# Mutations in a nanobody against a Flavobacteriaceae monooxygenase

A leucine on a β-strand lay at the centre of the modelled site, where the nanobody's CDR loops converged on it. The target was an antibiotic biosynthesis monooxygenase from Flavobacteriaceae, possibly a single domain of that protein.

Target sequence: MGLSNCETNKENELLDRISKLENEGQLVVQIAELVIDPNKLEAYTVLLQEGIKASVEIEPGVLSLYAMADKEQPNKITVVEIYAGMAAYESHITSPHFLKYKNGTLAMVESLVLTRTIPIIFAAKSN

Starting nanobody (VHH): QVQLVESGGGLVQAGDSLRLSCAASGRTYDLLMAGWFRQALGKEREFVAVINNYDDSTYYTDSVKGRFTISRDNAKNTVYLQMNSLKPEDTAVYYCARYRRYTRNYDNLEEKVDYWGQGTQVTVSS

Backbone model:
């Protein structure tokens, strides 16, 4: 089975890059778990969306940022973060758009836990 | 793994100053708060001070306010406790504490500690 068919499938370019970096042991995969002041959740969510969009658009080493809220307690938010390596992570947390998010949300975040993980698999449907 | 190395303890006279240090090495990127606790002989360990690495805010137990200052040096991954105007009742083993968590809720901080130092003795004679 040939592997040359990747030339026509742009949806898999990110997953191919992640797989290569994972095989080289370079990925930083982190889970952020936040509890947000429920009275400030709407304002927090706007800033989070702006920060994530900017990070993915500007920083080639920010490979994926997925944010989600607990369905029953929507002020409990999880962000799954994939960076190309430690240098990419360190650049991200000092970037102007990240600091805008961090500084703008300081009073809204009641708690934060960061967990560095070892990925098992990244998969997505191609169509 | 995180390794914590405390230093700066010793025997001093009432009214003197000491500066405790707690250097962290290893996996330090997710240490979001640091604090100090102390345990006097025959007593339960008690909270002294905490610093939040996320926003640099600090919180102190009432008996040390105005005398003790917690601070940090990010480049050295080190947290300090400057102890001024020491009293005999400050005599204790002082423990560095590190947290993988940021929280604005300072209740039950001891239960939330992820890593403890080995302790350093501070003795204040009258």
């Amino acid at each position: 089975m040939g592997l040359s068919n990747c030339e026509t499938n742009k949806e898999n370019e990110l997953l191919d890059r992640i797989s290569k970096l994972e095989n080289e042991g370079q990925l930083v995969v982190q889970i952020a778990e936040l509890v947000i002041d429920p009275n400030k959740l709407e304002a927090y969510t706007v800033l989070l969306q702006e920060g994530i969009k900017a990070s993915v658009e500007i920083e080639p080493g920010v490979l994926s940022l997925y944010a989600m809220a607990d369905k029953e307690q929507p002020n409990k938010i999880t962000v799954v973060e994939i960076y190309a390596g430690m240098a990419a992570y360190e650049s991200h947390i000092t970037s102007p758009h990240f600091l805008k998010y961090k500084n703008g949300t300081l009073a809204m975040v009641e708690s934060l836990v960061l967990t560095r993980t070892i990925p098992i698999i990244f998969a997505a449907k191609s169509n | 793994q995180v390794q914590l190395v405390e230093s700066g303890g010793g025997l001093v006279q009432a009214g003197d100053s000491l500066r405790l240090s707690c250097a962290a090495s290893g996996r330090t990127y997710d240490l979001l708060m640091a604090g100090w606790f102390r345990q006097a002989l025959g007593k339960e360990r008690e909270f002294v001070a905490v610093i939040n690495n996320y926003d640099d805010s600090t919180y102190y137990t009432d008996s040390v306010k105005g005398r003790f200052t917690i601070s940090r040096d990010n480049a050295k991954n080190t947290v300090y406790l400057q102890m001024n105007s020491l009293k005999p009742e400050d005599t204790a083993v002082y423990y560095c504490a590190r947290y993988r968590r940021y929280t604005r809720n300072y209740d039950n901080l001891e239960e939330k500690v992820d890593y403890w130092g080995q302790g350093t003795q501070v003795t204040v004679s009258s």

Residues are numbered sequentially along each chain, without an antibody numbering scheme. The central leucine, target L112, belonged to a strand running from E110 to R116, next to a helix bearing K102, L106 and A107. All structures and outcomes here reflect how a predictive model saw the interface, and none was measured in a laboratory. Each candidate was built on the working design, meaning the best design up to that point.

## D30N/Y54N

Binder D30, in CDR1, rested on target L114. Y54, in CDR2, lay against target K102, L106 and L112 and hydrogen-bonded to K102 through its backbone. With asparagine at both positions, predicted affinity decreased sharply. The candidate had no reliable pose, plausibly because a small amide could not span helix and strand as the ring had, although the mutations were not tested separately.

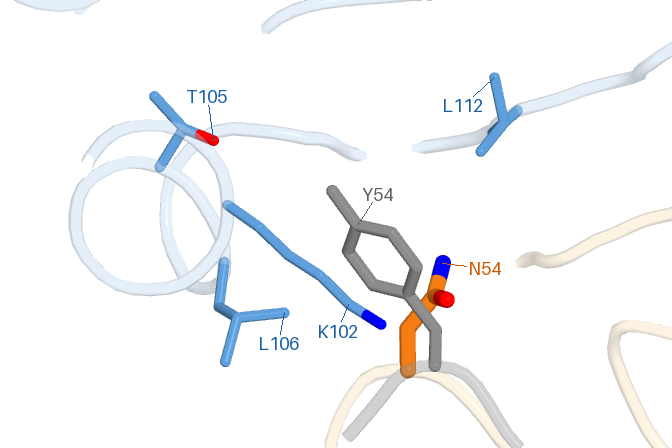
Binder Y54N, with the old side chain in gray, the new one in orange, and target K102, T105, L106 and L112 in blue. In every panel, a dashed line is a polar contact in that particular model; the discussion ignores those that don't recur across predictions.

## Y54F/Y102D

This candidate removed the hydroxyl of binder Y54, beside the target helix, and placed aspartate at CDR3 position 102. Y102 had covered target V109 through L112 and paired its backbone with that of L112. Computed binding went down steeply, and no dependable complex emerged. Exchanging a broad ring for a short carboxylate on a partly nonpolar surface was one likely cost.

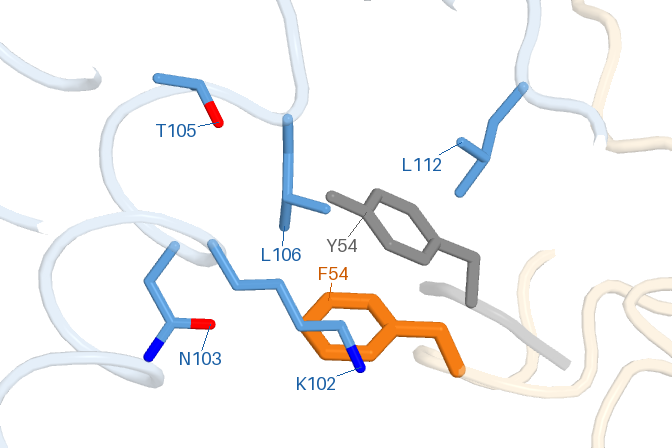
Binder Y54F, overlaid on the earlier pose, near target K102, N103, T105, L106 and L112.

## D30F/L32W

Aromatic residues replaced binder D30, which touched target L114, and its CDR1 neighbour L32, which sat on L112 and L114. The candidate ranked far lower. It could not be placed with confidence. Leucine surfaces generally suit hydrophobic partners, so the bulk of the rings may have been the obstacle.

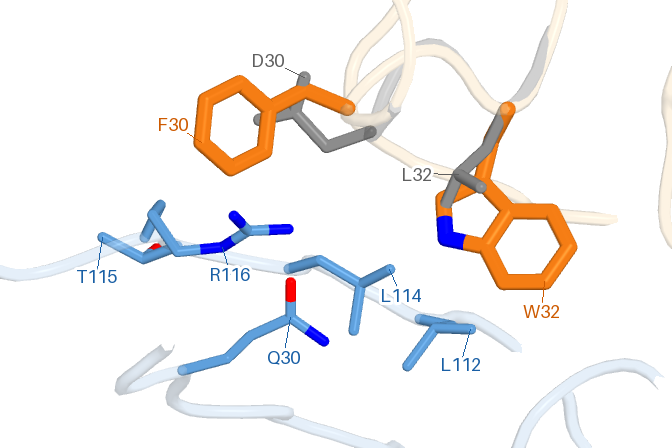
Binder D30F/L32W, superposed on the earlier pose, with target Q30, L112, L114, T115 and R116.

## T103K/R104W

In CDR3, T103 only grazed target E110 and S111, while R104 lay on E110 and shared a backbone hydrogen bond with it. Lysine and tryptophan at these positions made a much poorer predicted binder. The pose was uncertain, but losing a flexible, positive arginine beside the glutamate offered a possible explanation.

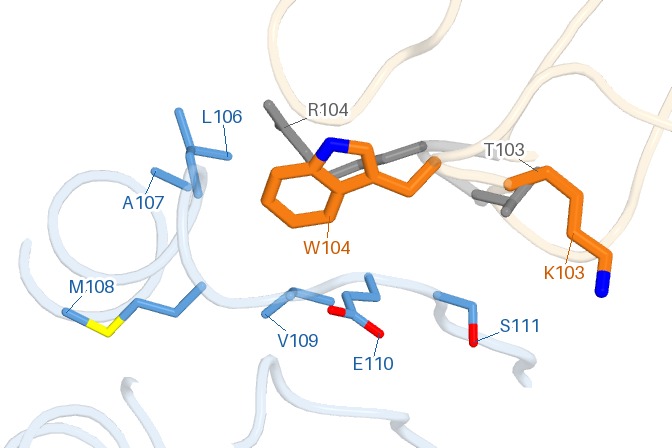
Binder T103K/R104W, laid over the earlier pose, alongside target L106 through S111.

## D30M/R104Y

Methionine replaced binder D30 at target L114, and tyrosine replaced binder R104 at target E110. Predicted affinity decreased greatly, with no trustworthy geometry to inspect. Both ends of the contact along the strand had become less polar, and either change could have been responsible.

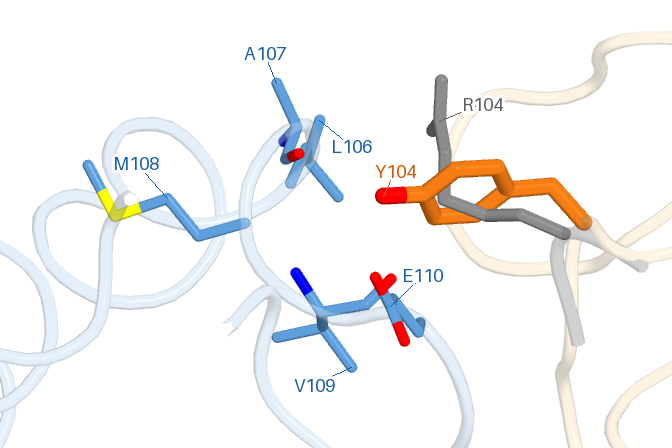
Binder R104Y, overlaid on the earlier pose, near target L106 through E110.

## L32P/D55G

Binder L32, which touched target L112 and L114, became proline, and D55, which met target L106 from CDR2, became glycine. This candidate ranked far below the working design and lacked a well-defined pose. Proline restricts a backbone and glycine loosens it, so loop shape may have suffered along with side-chain packing.

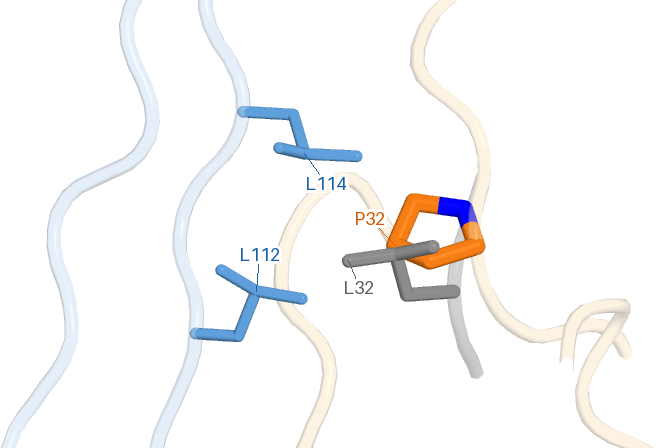
Binder L32P beside target L112 and L114.

## R27Y/Y102R

Binder R27, in CDR1, had only brushed target R116, whereas Y102 lay along V109 through L112. When their residue types were exchanged, computed binding went down by a wide margin. No credible pose resulted. Y102R seemed the likelier cause, since that tyrosine had been much more deeply engaged.

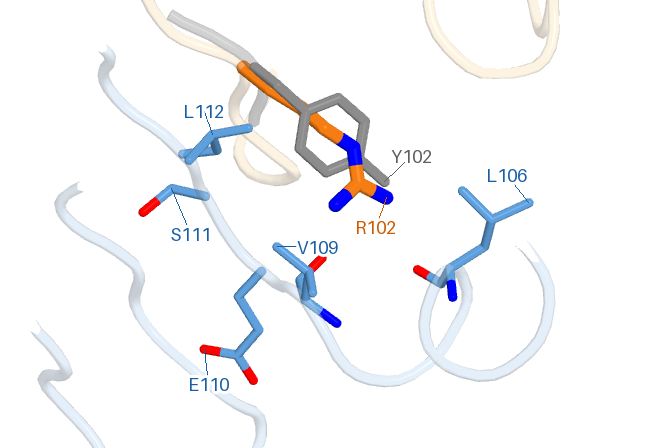
Binder Y102R, superposed on the earlier pose, with target L106 and V109 through L112.

## L32I/Y102K

Isoleucine replaced binder L32 and lysine replaced Y102, both of which had touched target L112. The result was a far poorer predicted binder whose placement remained unresolved. Lysine lacks the flat face of tyrosine, and isoleucine branches closer to the backbone than leucine, so either could have disturbed the packing around L112.

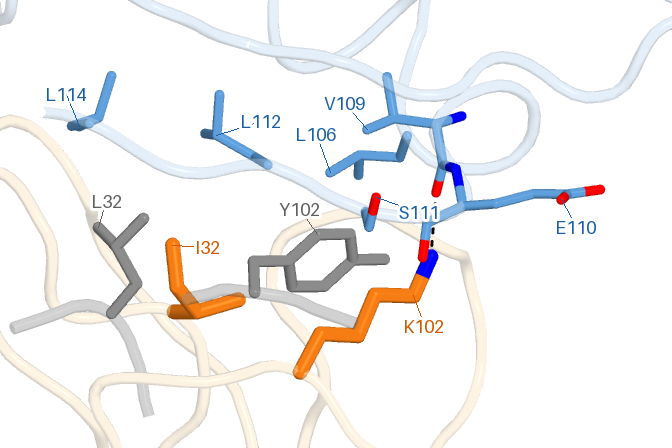
Binder L32I/Y102K near target L106, V109 through L112, and L114.

## Y29R/D30S

Binder Y29 leaned on target R116, and D30 on L114. With arginine and serine in their places, predicted affinity decreased substantially. The complex was too uncertain to yield contacts, though repulsion between the new arginine and target R116 was a reasonable suspicion.

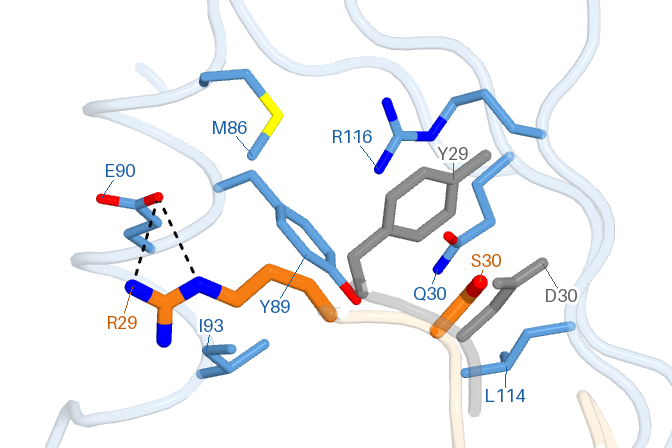
Binder Y29R/D30S with target residues including Q30, Y89, E90, L114 and R116.

## L32Y/R101V

Tyrosine replaced binder L32 over target L112 and L114, and valine replaced R101, the CDR3 residue lying on V113. The candidate ranked lower, though less severely than those before it. It had no convincing pose. The ring may have fitted poorly, or valine may have lacked arginine's reach. The starting nanobody remained the working design.

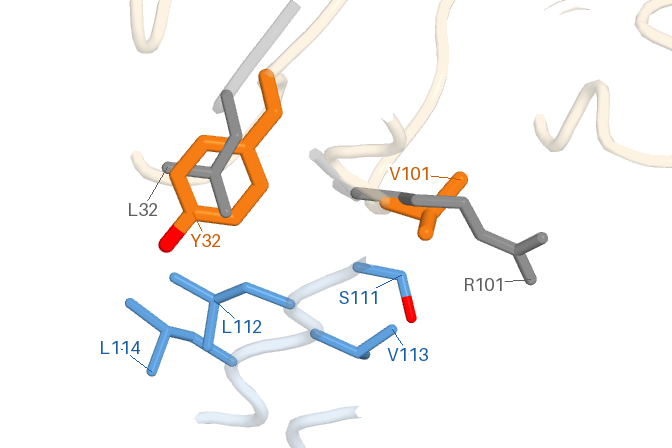
Binder L32Y/R101V beside target S111 through L114.

## D30N/L32M

Binder D30, on target L114, became asparagine, and L32, on L112 and L114, became methionine. Predicted affinity increased greatly, and this candidate became the working design.

N30 formed a hydrogen bond to the backbone of target L114, while M32 preserved the packing on L112 and L114. Elsewhere, binder R101 gained a hydrogen bond to target S111. Unlike a carboxylate, an amide can donate hydrogen bonds, which may have suited the strand, and unbranched methionine may have adapted better to the leucines. Neither mutation could be credited alone, and D30N had not been enough when paired with Y54N.

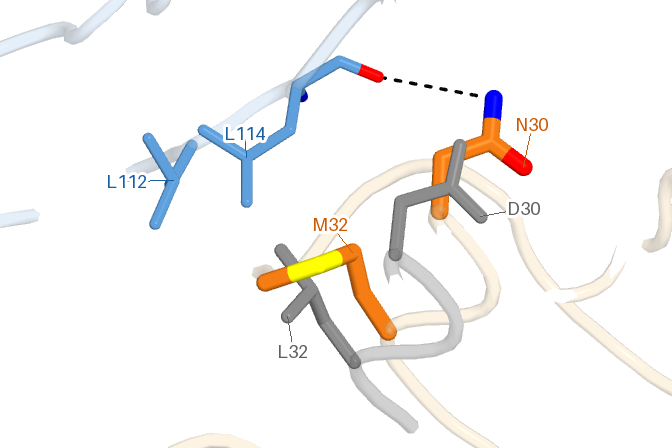
Binder D30N/L32M beside target L112 and L114.

## Y54W/R104D

On the background now carrying N30 and M32, tryptophan replaced binder Y54 at target K102, L106 and L112, and aspartate replaced R104 at E110. Computed binding went down sharply, leaving no reliable pose. Aspartate probably brought like charges together at E110, and the larger indole may also have crowded the space between helix and strand.

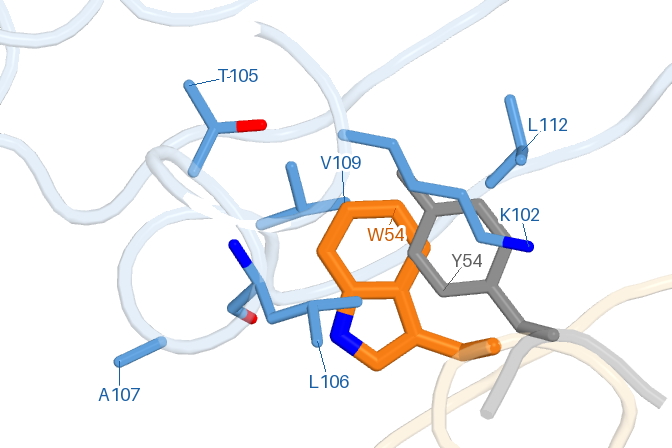
Binder Y54W, laid over the earlier pose, among target K102, T105, L106, A107, V109 and L112.

## R101L/Y102D

Leucine replaced binder R101, which hydrogen-bonded to target S111 and lay on V113. Aspartate replaced Y102, which both packed against S111 and L112 and bonded to them through its backbone. This candidate was a much poorer predicted binder.

L101 still met V113 but made no bond to S111, and D102 kept only the backbone pairing with L112. Binder N30 also lost its bond to L114, and R104 its packing on E110. New hydrogen bonds from binder R100 to target T115 and from T103 to the E110 backbone apparently did not compensate. The result suggested that backbone pairing needed support from the surrounding side chains.

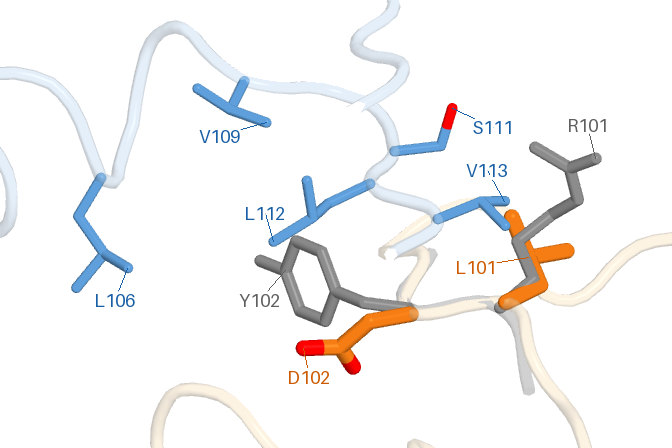
Binder R101L/Y102D with target L106, V109, S111, L112 and V113.

## Y102G/R104V

Binder Y102 and R104, whose backbones paired with target L112 and E110 respectively, became glycine and valine. Predicted affinity decreased steeply, and the nanobody could not be positioned with any certainty. Such backbone bonds remained chemically possible, so the original side chains may have helped hold CDR3 against the strand.

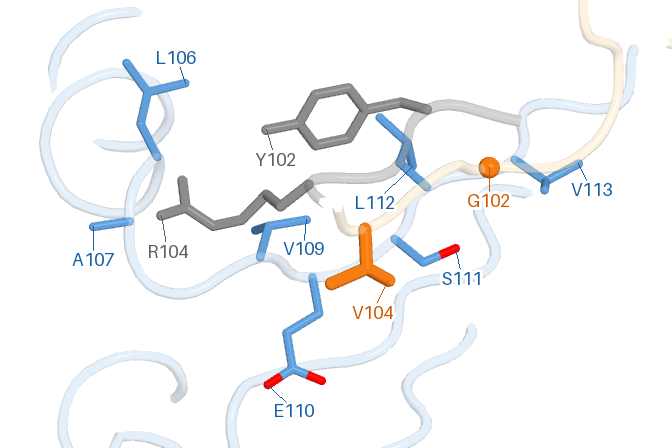
Binder Y102G/R104V, overlaid on the earlier pose, with target L106, A107 and V109 through V113.

## D55N/R101Y

Asparagine replaced binder D55 at target L106, and tyrosine replaced R101 at S111 and V113. The candidate ranked much lower. N55 stayed against L106, but Y101 only skimmed L112 and V113 and made no hydrogen bond to S111. The contacts therefore pointed to position 101, where a rigid ring seemed unable to combine packing and bonding as arginine had.

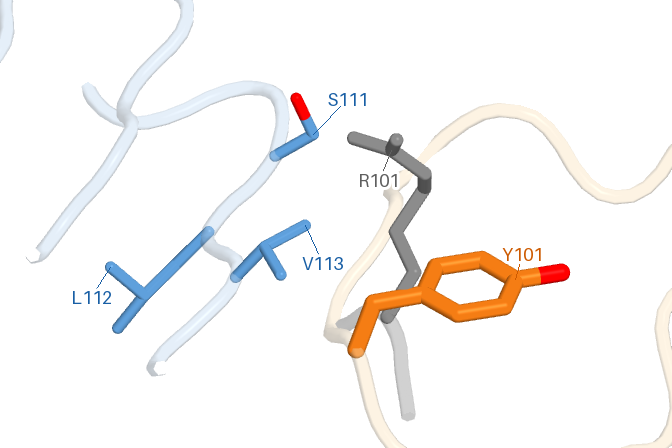
Binder R101Y near target S111, L112 and V113.

## D55H/T103R

Binder D55, resting on target L106, became histidine, and T103, in marginal contact with E110, became arginine. Computed binding went up, and both mutations joined D30N/L32M in the working design.

H55 lay on L106, while R103 touched E110 and S111 only lightly. The added packing appeared nearby, between binder R101 and target S111 and between R104 and A107. An imidazole may have suited the leucine better than a carboxylate, and a more positive binder may have complemented E110, but the contributions were not separated.

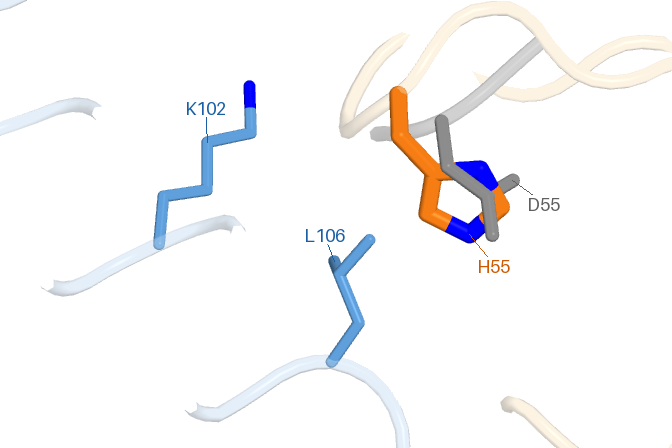
Binder D55H beside target K102 and L106.

## R100I/R101D

Isoleucine replaced binder R100, a CDR3 residue at the fringe of target L112, V113 and T115. Aspartate replaced R101, which bonded to S111 and lay across S111 and V113. Predicted affinity decreased greatly, and no dependable pose remained. The result fitted a need for arginine's length and hydrogen-bonding tip at 101, although R100I may also have contributed.

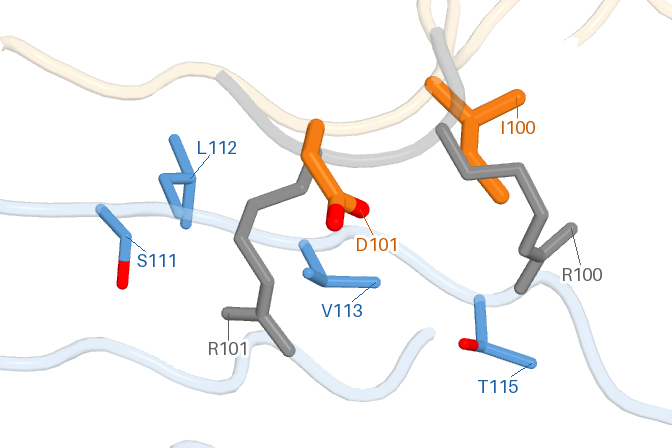
Binder R100I/R101D with target S111, L112, V113 and T115.

## Y29F/Y54F

This candidate removed the hydroxyls from binder Y29, on target R116, and Y54, on K102, L106 and L112. It ranked far below the working design. Both phenylalanines nevertheless kept their packing partners, and F54 retained its backbone hydrogen bond to K102. The contacts did not explain the loss.

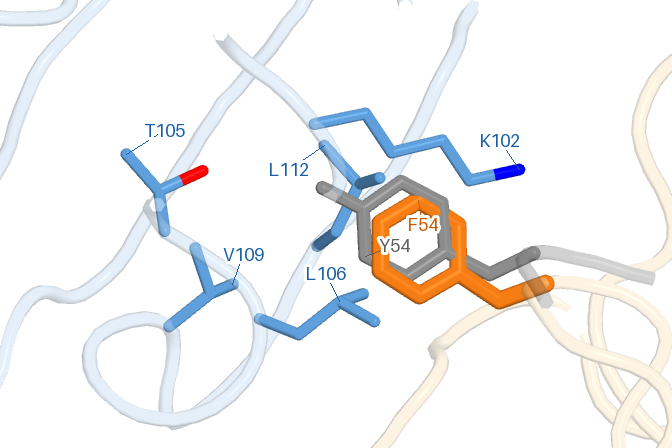
Binder Y54F among target K102, T105, L106, V109 and L112.

## D30N/L32M/D55H/T103R

The best design overall carried D30N/L32M/D55H/T103R. It was a far better predicted binder than the starting nanobody, and its interface was modelled with confidence.

Final sequence: QVQLVESGGGLVQAGDSLRLSCAASGRTYNLMMAGWFRQALGKEREFVAVINNYHDSTYYTDSVKGRFTISRDNAKNTVYLQMNSLKPEDTAVYYCARYRRYRRNYDNLEEKVDYWGQGTQVTVSS

In this complex, binder N30 hydrogen-bonded to target Q30 and the R116 backbone and lay against L114 and T115, so its bonding partners differed from those in the earlier model. Binder R104 also formed a salt bridge with target E110.

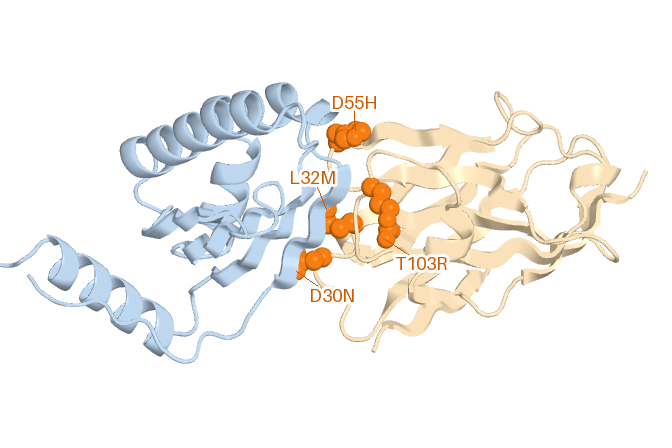
The whole final complex, with the target in pale blue, the binder in pale orange and the side chains that differ from the start as orange spheres.

The predictions favored a binder that followed the target strand from E110 to R116 while covering the adjacent helix. In CDR3, this meant arginine at 101 to reach target S111 and V113, tyrosine at 102 to cover S111 and L112, and arginine at 104 to complement E110, with the backbones of 102 and 104 paired to the strand. In CDR1, they favored tyrosine at 29 against target R116, a small neutral amide at 30, and flexible, hydrophobic methionine at 32 over L112 and L114. In CDR2, tyrosine at 54 bridged helix and strand, and histidine at 55, on target L106, was favored together with arginine at 103.

The predictions disfavored candidates with aromatic residues at binder positions 30 or 32, proline or isoleucine at 32, or any tested replacement of Y29, Y54, R101, Y102 or R104, even the conservative Y29F/Y54F. Because the mutations always came in pairs, these preferences for individual positions remained inferences.